# Tuning a minibinder against gluconokinase

The starting design is a 63-residue helical minibinder that rests its first two helices against gluconokinase from Pseudomonadota.

Target sequence: MAPETLNARQLLVMGVSGCGKSTLAARLAQGLGASLIEGDDHHPAANVDKMRRGIALEDADRLPWLGVLGALLAASTGPAVLTCSALKKSYRDRLRAAVPGLRIVFIELDLEEATRRLAARKDHFFNPRLVASQFMALESPVGEEGVFRVSAMLPQPEQARAVAHWLQSTAPTGAPLVFSPSELAFP

Starting binder: GMSKEEQIAVLVWFIMLAKKYKATIEEAIELVDDMMEIVRSGENRDKNLSKLYEERRAKWASR

On the binder's first helix, Ile8, Leu11, Val12 and Ile15 cover a patch that includes target Leu111, Thr115 and Val131. Binder Ala18, Lys19, Ile25 and Ala28 gather around target Met136, and the second helix continues past target Pro128 and Arg129. Every structure and binding effect described here is computed, not measured.

## 1. L11F

Q: What does an aromatic ring do at binder position 11?

A: L11F brings a predicted gain and becomes the running best. The phenylalanine keeps leucine's contacts with target Pro128 and Val131, leaves Phe126, and reaches Thr115 and Ala132. Binder Ile15 loses target Val131, but the ring probably fills this largely nonpolar patch more completely.

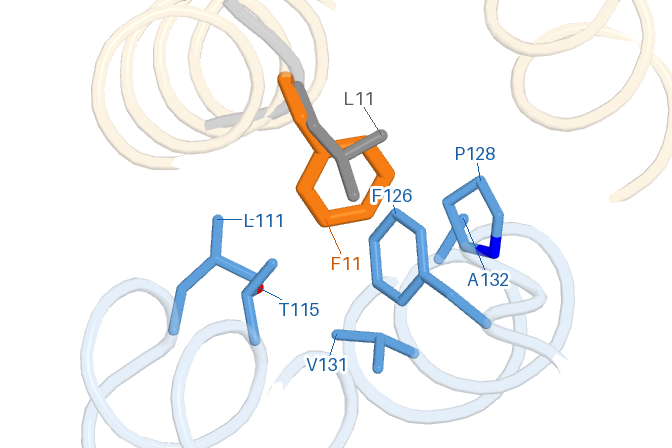
L11F near target Thr115, Pro128, Val131 and Ala132, with the old side chain gray, the new one orange and target residues blue. Each close-up shows one of several predicted models, with close polar atoms joined by dashes; the text counts only contacts that most of the models share.

## 2. K19M

Q: Can methionine stand in for binder Lys19?

A: K19M is predicted to be strongly deleterious. The lysine hydrogen-bonds to the backbone of target Phe135 and lies against Met136, whereas this candidate cannot be placed reliably. Methionine's side chain cannot donate that bond, a likely cause.

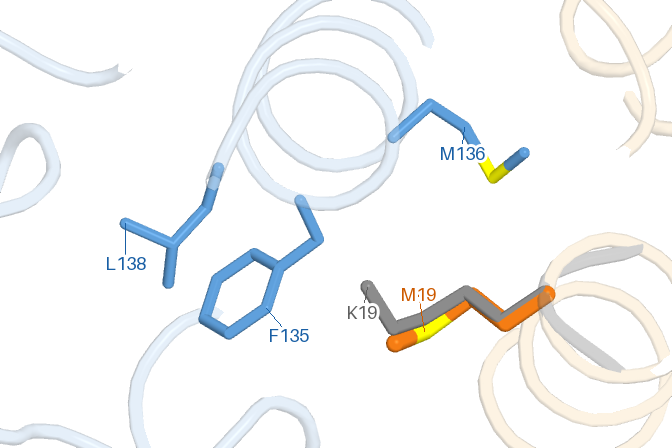
K19M overlaid on the earlier pose, beside target Phe135, Met136 and Leu138.

## 3. I8W

Q: How does tryptophan fare at binder position 8?

A: I8W gives a large predicted loss. In the running best, isoleucine touches target Thr115 and Arg116; tryptophan keeps Thr115 but trades Arg116 for Ala119. The bulky ring may fit poorly against this target helix.

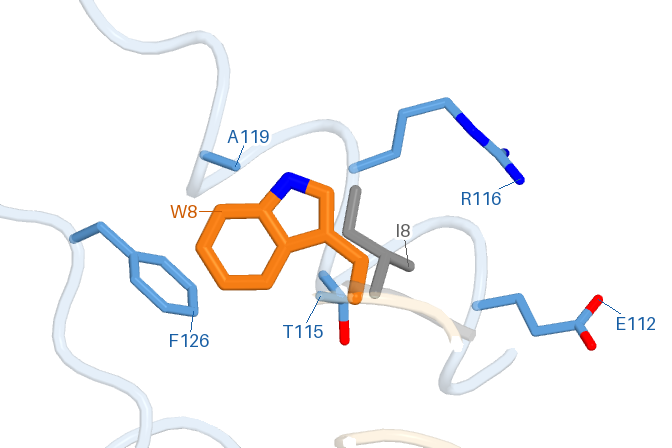
I8W beside target Thr115, Arg116 and Ala119.

## 4. M16L, A18L, I29V

Q: What comes of reshuffling nonpolar side chains on both contact helices?

A: Together, M16L, A18L and I29V are predicted to be very damaging. Leu16 sits more firmly on target Leu111, while Leu18 and Val29 retain target Met136 and Arg129, respectively. However, binder Ile25 loses target Ser133 and Ala137, and binder Ala28 loses Met136. Leu18 may crowd these neighbours, though its effect is not isolated.

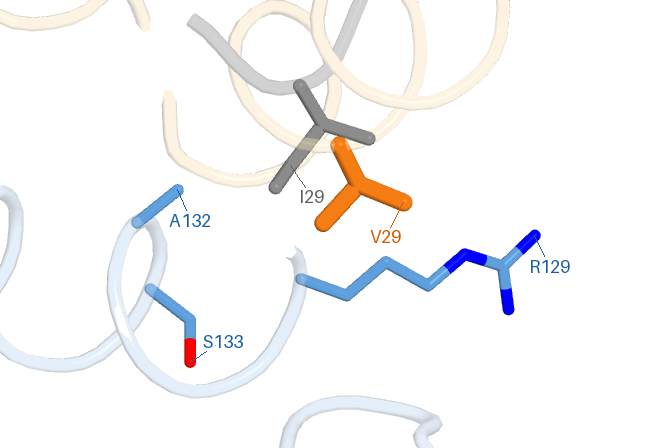
I29V with target Arg129, Ala132 and Ser133.

## 5. K19W, I25Y, V32Y

Q: What if three binder interface residues turn aromatic?

A: A large predicted loss follows K19W, I25Y and V32Y. The original residues meet the target around Phe135, Met136 and Pro128, but the candidate has no dependable modelled placement. Added bulk and removal of the lysine's hydrogen bond are both plausible causes.

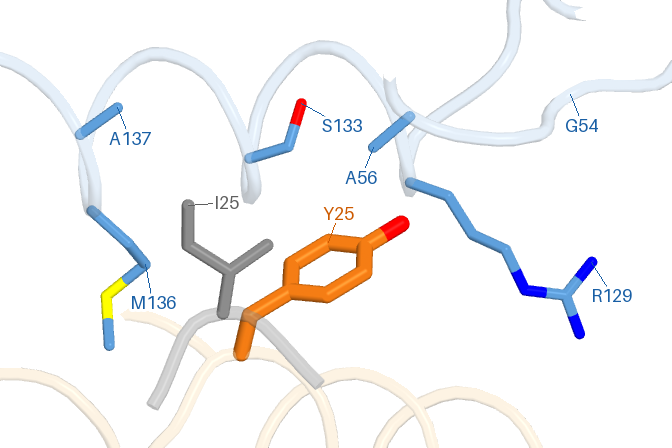
I25Y with target residues including Ser133, Met136 and Ala137.

## 6. A18P

Q: Does proline suit binder position 18?

A: A18P is predicted to be highly deleterious. Proline still touches target Met136, and binder Lys19 even adds a hydrogen bond to the backbone of target Leu138, so the contacts don't explain the result. Proline lacks a backbone NH and may strain the first helix.

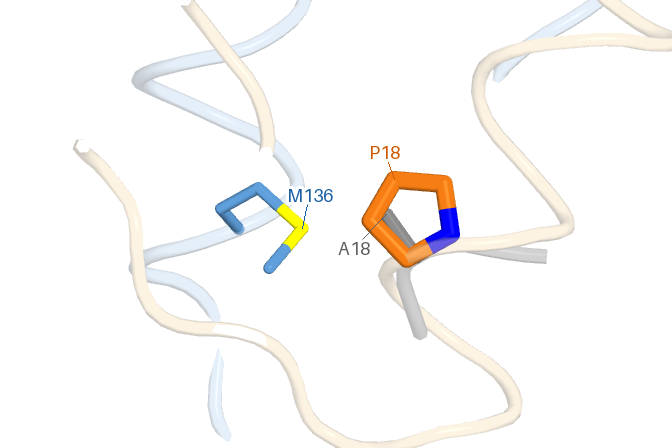
A18P next to target Met136.

## 7. I15L, A23V, V32Y

Q: How do mutations in both contact helices and their connecting loop combine?

A: I15L, A23V and V32Y produce a steep predicted loss. Beforehand, binder Ile15 meets target Leu111 and Ala132, Ala23 grazes target Met136, and Val32 rests on target Pro128. Afterwards, the binder's position is uncertain. V32Y also appears in candidate 5, making it a suspect, though neither candidate isolates it.

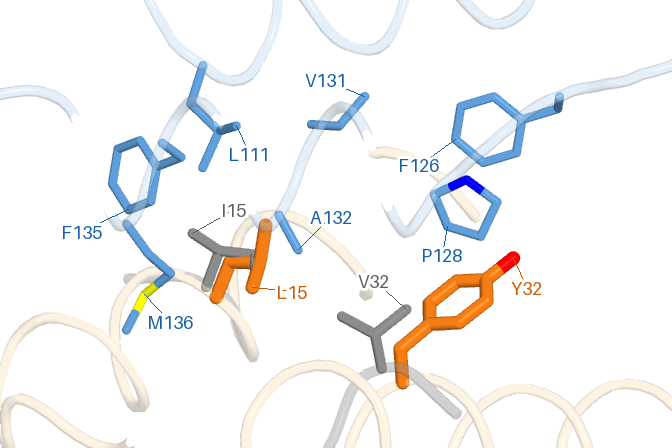
I15L and V32Y among target Leu111, Pro128, Ala132 and neighbours.

## 8. K4Y, A18P, D33A

Q: What happens when Pro18 accompanies the removal of two binder charges?

A: The combination of K4Y, A18P and D33A is predicted to be severely damaging. Lys4 had touched target Ala119 and Asp33 had formed a salt bridge with target Arg129; now no trustworthy arrangement emerges. A18P is already costly alone, so the other two cannot be judged.

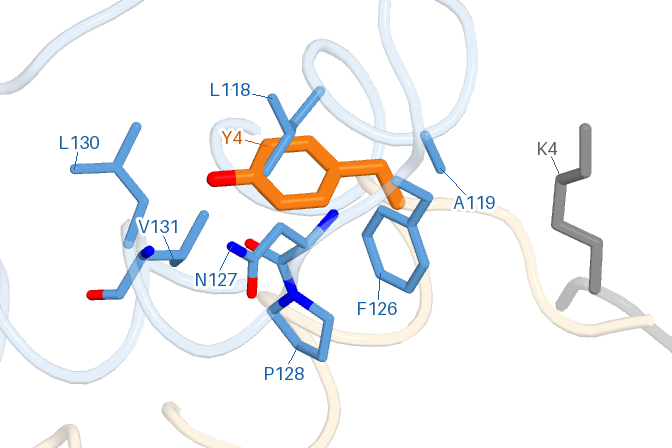
K4Y superimposed on the earlier pose, near target Leu118, Ala119 and Phe126.

## 9. M16R, I29L, L49M

Q: What does one mutation in each binder helix do?

A: M16R, I29L and L49M are jointly predicted to be beneficial, and all join L11F in the running best. Arg16 only brushes target Leu111, as methionine did, Leu29 stays against target Arg129, and position 49 still has no lasting target contact. These unchanged contacts neither explain the gain nor single out a mutation.

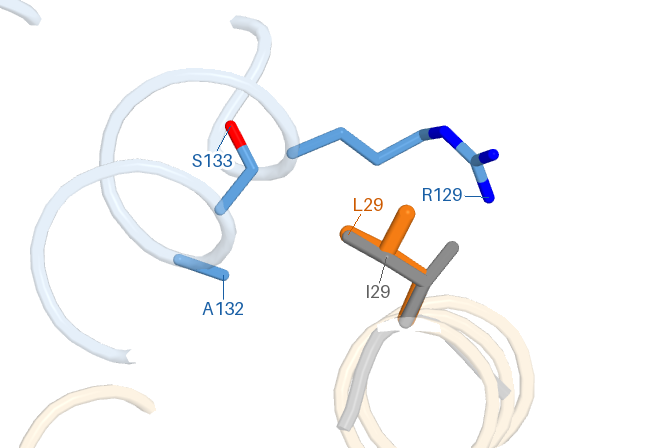
I29L alongside target Arg129, Ala132 and Ser133.

## 10. V32F

Q: How does phenylalanine compare with binder Val32?

A: For V32F, the result is a large predicted loss. The ring keeps target Pro128 and adds Arg129, while binder Ile8 gains target Phe126 and Lys19 bonds to the backbone of target Leu138. Yet binder Met36 loses Pro128, and Ile25 loses target Ala137. The ring may shift the second helix out of its fit.

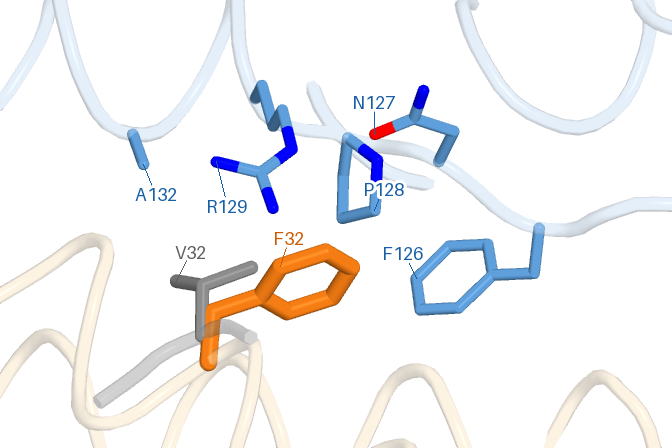
V32F near target Pro128, Arg129 and Ala132.

## 11. T24L, I25V, A28W

Q: What follows from resizing residues around the start of the second helix?

A: T24L, I25V and A28W are predicted to be strongly deleterious as a set. All three original residues touch target Met136, Thr24 only lightly, and the candidate finds no convincing placement. Tryptophan may be too large for the alanine's space, although the other mutations could contribute.

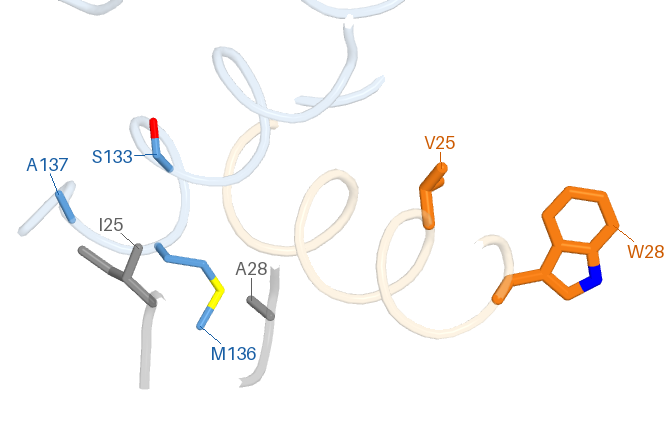
I25V and A28W laid over the earlier pose, with target Ser133, Met136 and Ala137.

## 12. A58K

Q: Does lysine near the binder's C-terminus matter?

A: A58K is predicted to be neutral and is not kept. Neither alanine nor lysine at this third-helix position steadily touches the target.

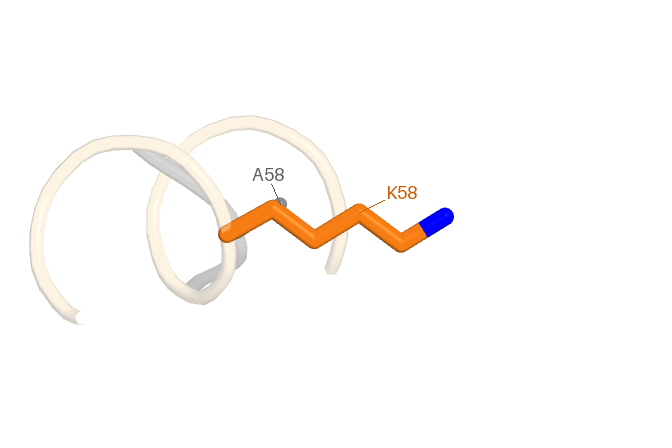
A58K, with no target residue close enough to draw.

## 13. S50K

Q: What about lysine in place of binder Ser50?

A: With S50K there is essentially no predicted change, so the running best stands. This third-helix position stays outside the interface with either side chain.

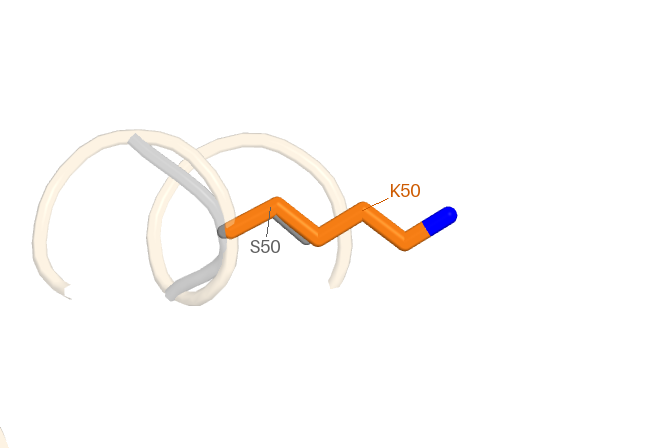
S50K, with no target residue in drawing range.

## 14. I8E

Q: How does a negative charge behave at binder position 8?

A: I8E causes a large predicted loss. Glutamate retains target Thr115 and Ala119 but loses Arg116, and the salt bridge from binder Glu5 to that arginine disappears too. Tryptophan here also lost Arg116, suggesting that a compact nonpolar side chain suits this spot despite the nearby positive charge.

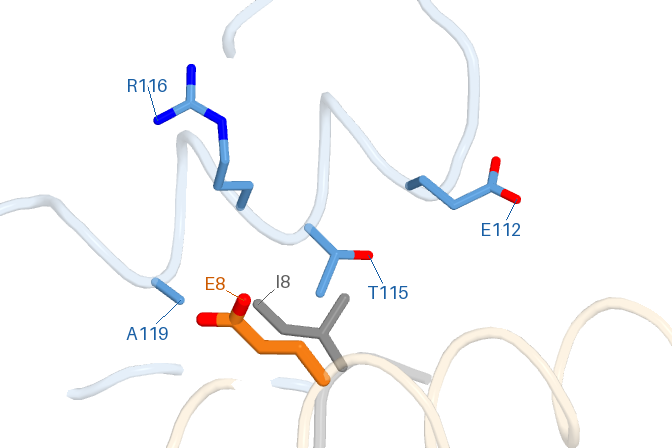
I8E beside target Glu112, Thr115, Arg116 and Ala119.

## 15. E55K

Q: What does reversing the charge of binder Glu55 do?

A: E55K is predicted to be tolerated, about level with the running best, and is not carried forward. Neither side chain engages the target consistently from the third helix.

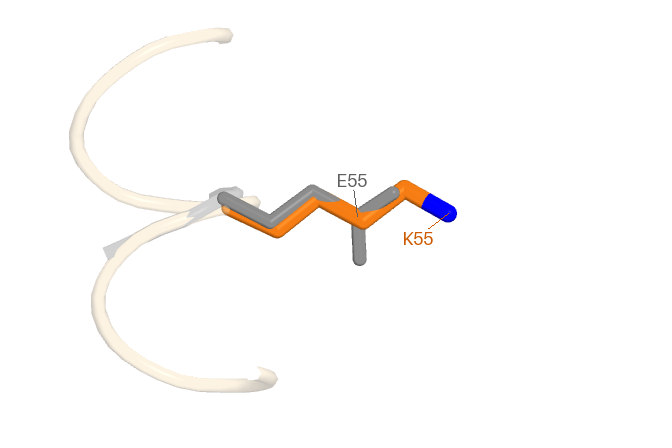
E55K, with no target residue near enough to show.

## What this target wants

The overall best is candidate 9, which carries L11F, M16R, I29L and L49M. It shows a large predicted gain over the start, with a confidently modelled interface.

Final binder: GMSKEEQIAVFVWFIRLAKKYKATIEEALELVDDMMEIVRSGENRDKNMSKLYEERRAKWASR

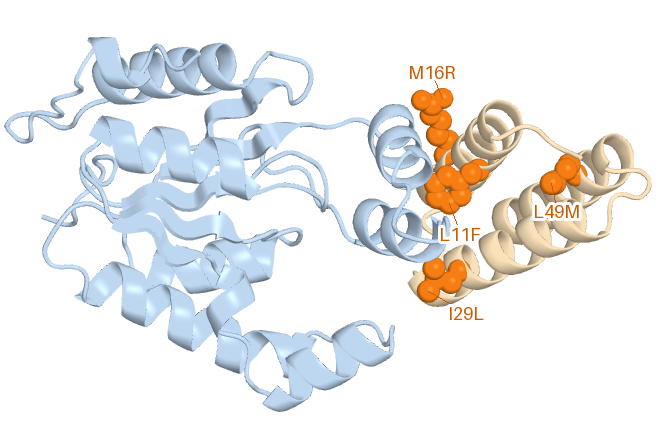
The final complex, with the target pale blue, the binder pale orange and side chains that differ from the start as orange spheres.

The predictions favor a nonpolar face on the binder's first helix: compact Ile8 against target Thr115, Arg116 and Ala119, aromatic Phe11 across target Pro128, Val131 and Ala132, and Val12 and Ile15 on target Leu111. Phe11 is the only gain traced to a single mutation. Around target Met136, they favor small binder Ala18 and Ala28 beside branched Ile25. Further along, aliphatic binder Leu29 meets target Arg129, while Val32 and Met36 cover target Pro128.

Polar contacts frame this face. Binder Lys19 and Lys4 hydrogen-bond to the backbones of target Phe135 and Ala119, respectively, and binder Glu5 and Asp33 pair with target Arg116 and Arg129. Of these, only Lys19 is tested alone.

The predictions disfavor tryptophan or glutamate at binder position 8, proline at 18, replacing Lys19, and an aromatic ring at 32. Extra bulk around target Met136 also looks risky, though that evidence comes from combined mutations. Lysines at the tested third-helix positions make little predicted difference.